Nanobody mutations against a biotin carboxyl carrier protein

A lysine set between two methionines is the most distinctive residue of this site: in this protein family, it is the one that carries biotin. Our target is the biotin carboxyl carrier subunit of acetyl-CoA carboxylase from Pseudomonadota, and our binder is a nanobody.

Target sequence: MASHIAGNVWQVLVHAGDSVKQGDALVVVESMKMEFPVTAPADGTVWKVFCNEGAQISAGQDLLVLQAGEDA

Starting nanobody: QVQLQESGGGLVQPGGSLTLSCAASGYNIISIQMGWFRQAPGKENEGVAAIDYFGRGITYADSVKGRFTISRDNAKDTVYLRMNSLKPEDTAIYYCASIILDRRSRKLRLYWGQGTQVTVSS

Backbone model:
Amino acid sequence: MASHIAGNVWQVLVHAGDSVKQGDALVVVESMKMEFPVTAPADGTVWKVFCNEGAQISAGQDLLVLQAGEDA
Amino acid sequence: QVQLQESGGGLVQPGGSLTLSCAASGYNIISIQMGWFRQAPGKENEGVAAIDYFGRGITYADSVKGRFTISRDNAKDTVYLRMNSLKPEDTAIYYCASIILDRRSRKLRLYWGQGTQVTVSS
Repeated sequence: MASHIAGNVWQVLVHAGDSVKQGDALVVVESMKMEFPVTAPADGTVWKVFCNEGAQISAGQDLLVLQAGEDA
Repeated sequence: QVQLQESGGGLVQPGGSLTLSCAASGYNIISIQMGWFRQAPGKENEGVAAIDYFGRGITYADSVKGRFTISRDNAKDTVYLRMNSLKPEDTAIYYCASIILDRRSRKLRLYWGQGTQVTVSS
């Protein structure tokens, strides 16, 4: 039936330790001819990056940890 | 824990219209980006439309530009796909997808729903 794979990691634009501002692109996911930028929801610091360029993404898979300037 | 629930699919005649919706739910989450992709029988997945949290980063597949409109309601964590001028080649299972921030763990994850069937009969 249907595939549950939504896409691949096209670009990883940040490293652990990077500071980011709201709206900054962090990772670009590519799903069959469409780029899908994952953007920061708030200012913060990238704590960890779990994904690698070229890797497939499964549902619920961790992409990265973003420590916001305030706790959520 | 995180659920994406699509609705609005169905059978429609060529030239007709449908509006799909997808609500994201979960404990302590924010839907960052939301979008739609589709899978037609015997074909690979095709991205259809995506919208960022602020409603400014909107992308459409070339095959649907001018016919489909994506929008979102952040208060409801819901994305909509208004589909006009439907063609038989739009027949597919339409999946909602979202990049979701888990506010407690601060992890970003991609989720998608179970899909809703859209059939455009010729």

Every structure and binding effect here is computed rather than measured, and may be mistaken. Numbering is sequential along each chain, not by an antibody scheme.

At the start, the binder's CDR3 pairs its backbone with the target's G60 to L66 stretch, while CDR1 and CDR2 lie around target F36 and P41. All mutations are in the binder, and each mutant is made from and compared with the best design so far, the reference.

1. Would the binder bind better or worse after Q33->W in CDR1 and G57->I in CDR2? Better, the prediction says. Q33 rests on target F36; the tryptophan instead covers target W10, V29 and V38, keeping the hydrogen bond to P37's backbone. Position 57, previously without a steady partner, reaches target T39. Added nonpolar contact probably helps, but the pose shifts and neither mutation can take sole credit. Both enter the reference.

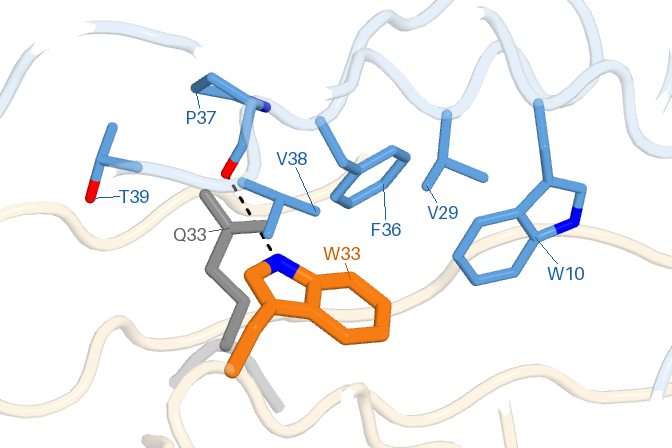
Q33->W near target W10, V29, F36 and V38, with the old side chain gray, the new one orange and target residues blue. The close-ups each come from a single predicted structure, whose polar contacts are dashed; the description keeps to bonds found in a majority of the models.

2. Is L110->N, in CDR3, tolerated without loss of affinity? No, predicted affinity falls. The leucine lies against target W10 and A59. Asparagine touches target I57 instead and adds a backbone hydrogen bond with Q61 to the one with G60. That apparently cannot repay the loss of a nonpolar side chain.

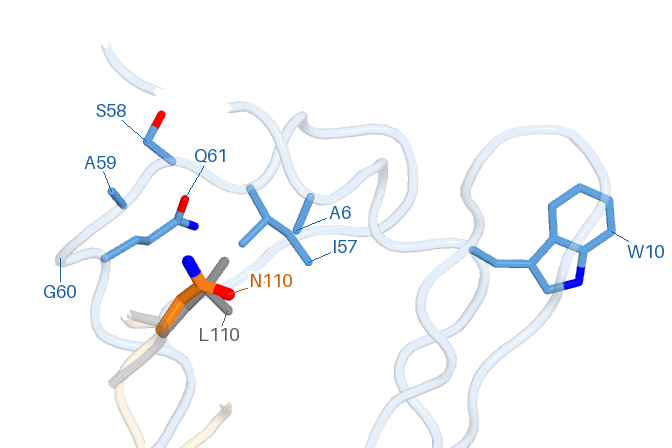
L110->N beside target W10, I57, A59, G60 and Q61.

3. Should we consider L108->E, also in CDR3, a downgrade? Yes, a large predicted one. L108 pairs its backbone with target L63 and L64 and leans on L64's side chain. With glutamate, no reliable complex emerges, plausibly because a charge is costly among leucines.

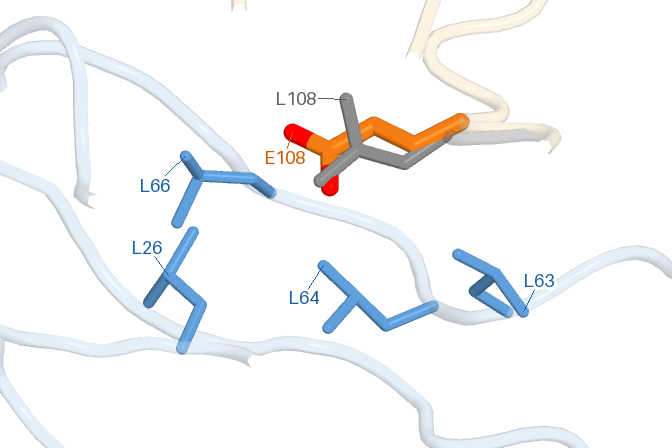
L108->E near target L26, L63, L64 and L66, with the mutant laid onto the reference pose.

4. Would binding improve or suffer with F54->L in CDR2 and R109->K in CDR3? Neither, it is expected to be similar. The leucine keeps target Q22 but gives up P41. Lysine loses arginine's contact with target G60 yet preserves the salt bridge to D62, which may be what matters. The reference stays.

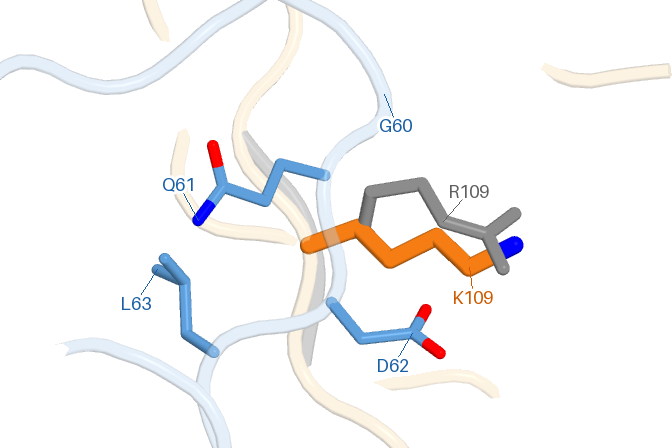
R109->K beside target G60, Q61 and D62.

5. Is F54->V tolerated? Yes, with modelled affinity essentially unchanged. Phenylalanine spans target Q22 and P41, whereas the small valine only grazes Q22. The ring therefore seems to contribute little, but replacing it gains nothing, and we keep it.

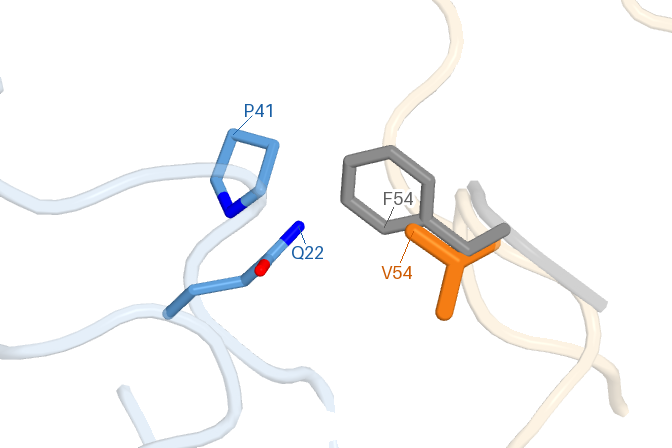
F54->V near target Q22 and P41.

6. We would like to know whether R106->F with R109->S, both in CDR3, is a step down. No, the prediction is a lateral move. Phenylalanine retains the backbone pairing with target L66 and settles against L66 and Q67. Serine trades the salt bridge to target D62 for a hydrogen bond. That polar link may suffice, or a gain at 106 may mask a loss at 109. Neither is carried forward.

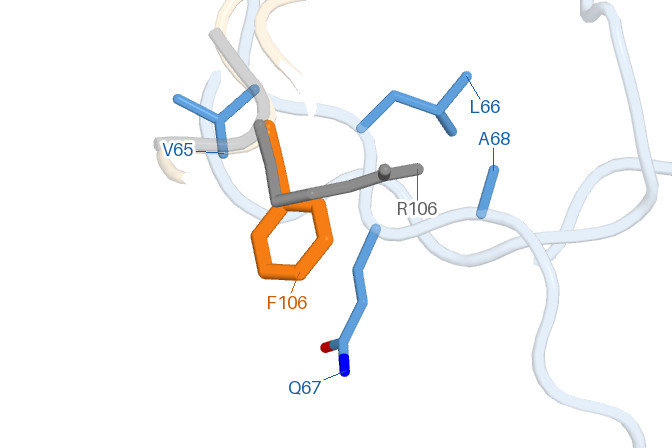
R106->F beside target V65, L66 and Q67.

7. Would the binder do better or worse after R109->F? Far worse, by prediction. Arginine runs along target G60, Q61 and D62 and pairs with D62's charge. A phenyl ring offers that carboxylate no hydrogen bond, which may be why the mutant finds no convincing placement.

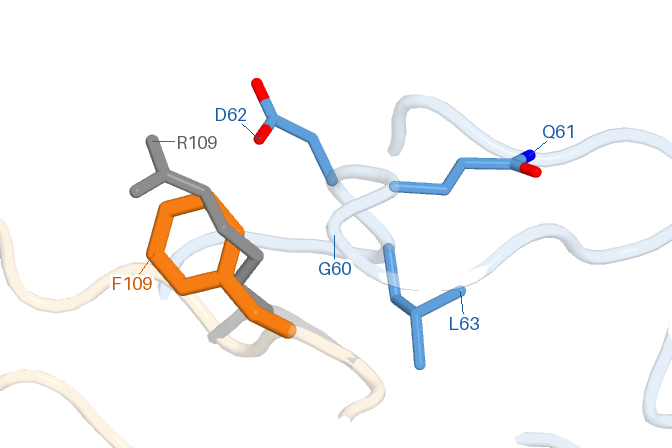
R109->F near target G60, Q61 and D62.

8. Can the binder take R106->S and L110->E without losing affinity? No, computed affinity drops. Both positions keep their backbone pairing, and serine hydrogen-bonds to target Q67, but glutamate abandons the leucine's contacts with target W10 and A59. Given the asparagine result, we suspect position 110, though this pair cannot prove it.

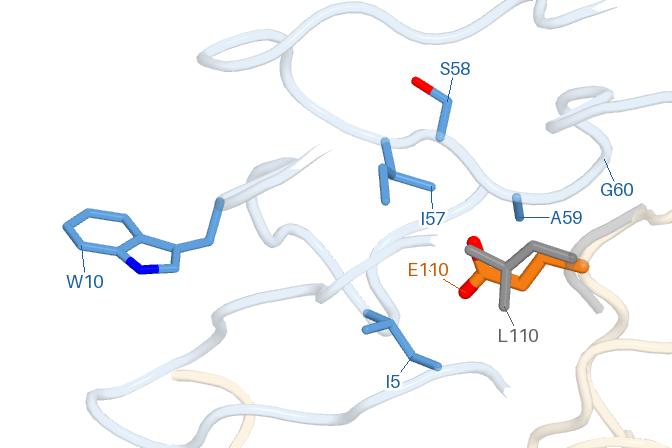
L110->E near target W10, A59 and G60.

9. Is Y53->F, in CDR2, a downgrade? No, a predicted upgrade. Either ring sits on target P41, and only a hydroxyl is removed, so the contacts do not explain the gain. This mutant becomes the reference.

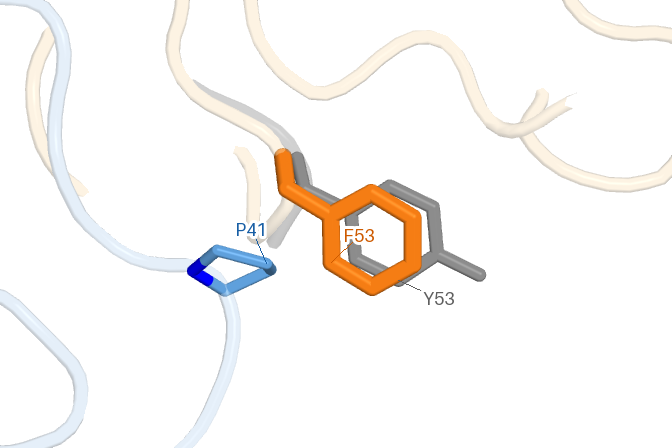
Y53->F beside target P41.

10. Would R109->A strengthen or weaken binding? Weaken it, according to the model. Alanine hardly reaches the target's G60 to L63 stretch, and the salt bridge to D62 disappears. Unlike serine, it has no hydroxyl to offer instead, which again suggests that D62 wants a polar partner.

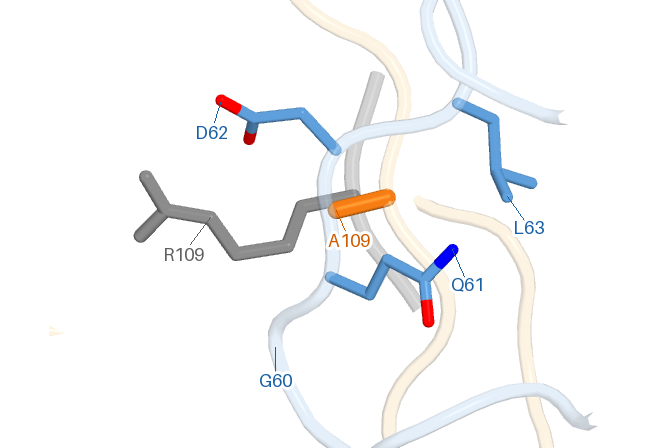
R109->A near target G60, Q61, D62 and L63.

11. Are I32->L in CDR1 and L110->D tolerated together? No, the predicted loss is large. Position 32 keeps its contacts with target V38 and P41. At 110, aspartate touches target A6 and A59 but loses W10 and the backbone bonds to G60 and Q61, and the pose moves. The aspartate is the likelier cause.

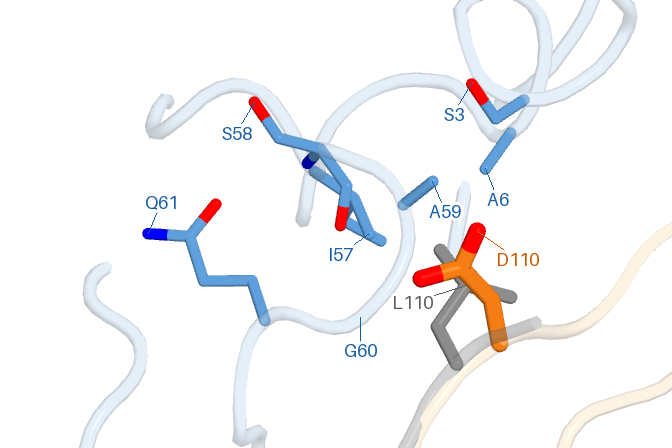
L110->D near target A6, A59, G60 and Q61.

12. Should F54->D with L108->D count as a step down? Yes, a steep one in the prediction. Aspartates replace a ring on target Q22 and P41 and a leucine on target L64, and no trustworthy binding mode remains. Position 54 has accepted smaller nonpolar residues, while 108 has already fared badly with an acid, so we suspect 108 without clearing 54.

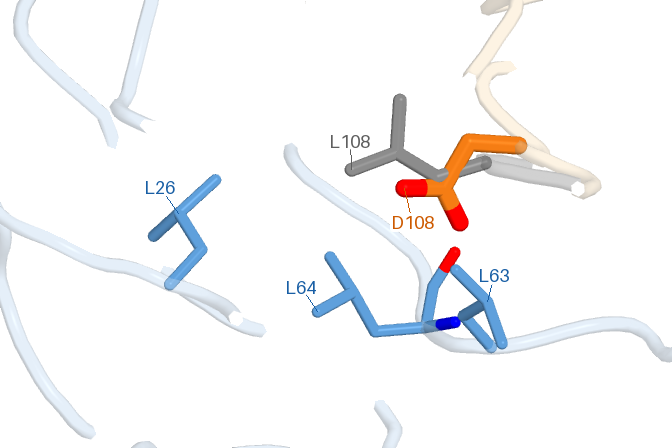
L108->D near target L26, L63 and L64, with the mutant laid onto the reference pose.

13. Would the binder bind better or worse after R109->G? Much worse, the calculation suggests. Glycine removes the side chain that bridges to target D62, and the complex can no longer be modelled with confidence. It fares worse than alanine, perhaps because it also loosens the backbone between binder L108 and L110, which both pair with the target.

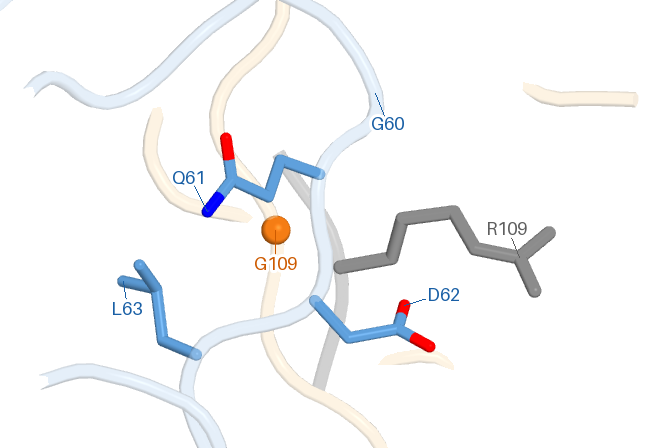
R109->G near target G60, Q61 and D62.

14. Is the binder's I57->Q tolerated? No, some affinity is expected to go. Isoleucine touches target T39; glutamine moves to target P37, and binder W33 loses its hydrogen bond to that proline's backbone. A branched nonpolar side chain seems to suit this strand better than a flexible amide.

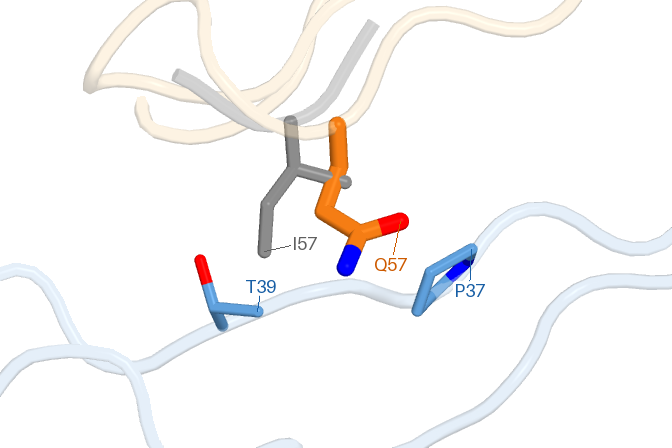
I57->Q beside target P37 and T39.

15. We would like to know whether L110->D alone is a downgrade. Yes, a major one as modelled. Aspartate keeps the backbone bonds to target G60 and Q61, touches target I57 and A59, and even hydrogen-bonds to A59's backbone, but it leaves W10. It can thus produce a large loss without I32->L, probably because these largely nonpolar surroundings accommodate a charge poorly.

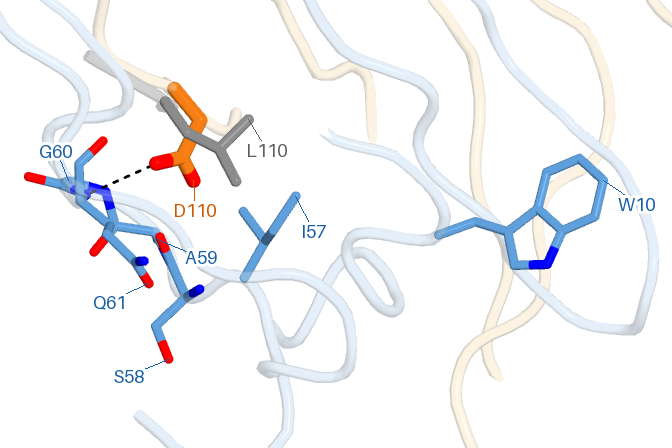
L110->D near target W10, I57, A59, G60 and Q61.

16. Would binding be better or worse after K107->Y, in CDR3? Far better, the prediction says. Lysine touches target F50 and forms a salt bridge with D62. Tyrosine gives up that bridge and lies across target F50, D62 and V65, where a flat ring plausibly covers more nonpolar surface. The pose also shifts, bringing binder I30 onto target P41 and binder W33 onto target A6 and F36, so the gain may not be purely local. This is the new reference.

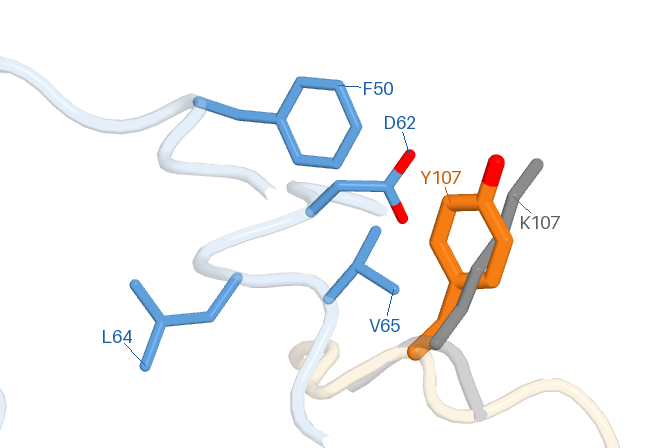
K107->Y beside target F50, D62 and V65.

17. Is D52->Y in CDR2, together with Y107->W, tolerated? No, predicted affinity falls sharply. D52 only brushes target F36, while Y107 fits against target F50, D62 and V65. With both enlarged, no dependable complex is found. Either could crowd the interface, and we cannot separate them.

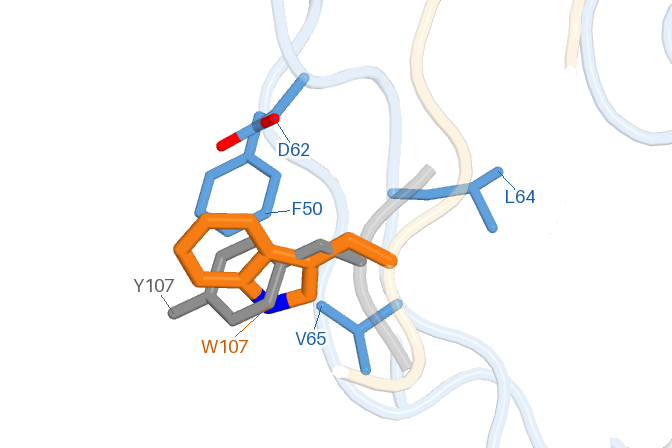
Y107->W near target F50, D62 and V65.

The best design overall is mutant 16, which carries Q33->W, Y53->F, G57->I and K107->Y. Its interface is modelled with confidence, and it is predicted to bind far better than the starting nanobody.

Final nanobody: QVQLQESGGGLVQPGGSLTLSCAASGYNIISIWMGWFRQAPGKENEGVAAIDFFGRIITYADSVKGRFTISRDNAKDTVYLRMNSLKPEDTAIYYCASIILDRRSRYLRLYWGQGTQVTVSS

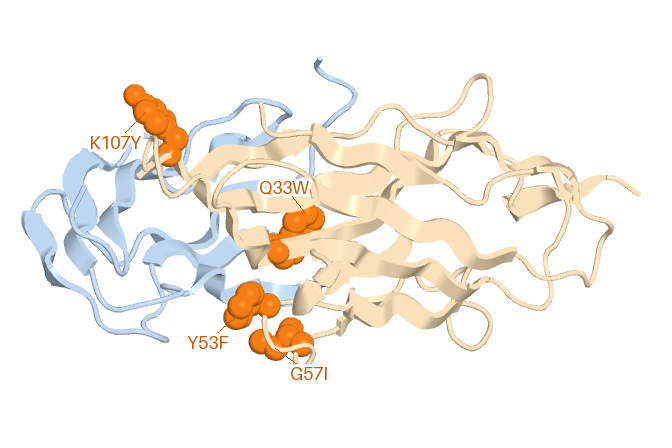
The final complex, with the target pale blue, the binder pale orange and the side chains that differ from the start as orange spheres.

What, then, does this target want? The predictions favor a CDR3 that pairs backbone to backbone with the target through binder positions 106, 108 and 110. They favor tyrosine at 107 over target F50 and V65, leucine at 108 against target L63 and L64, and leucine at 110, which finally sits among target A6, I57, S58 and A59. Position 109 does best with a polar partner for target D62: arginine or, in paired mutants, lysine or serine.

Around target F36, the predictions favor nonpolar bulk from binder W33 and I57, with phenylalanine preferred to tyrosine at 53. Position 54 accepts smaller nonpolar residues, and 106 appears to have some latitude. They argue against acids at 108, against asparagine or acids at 110, against glutamine at 57, against alanine, glycine or phenylalanine at 109, and against enlarging 52 and 107 together.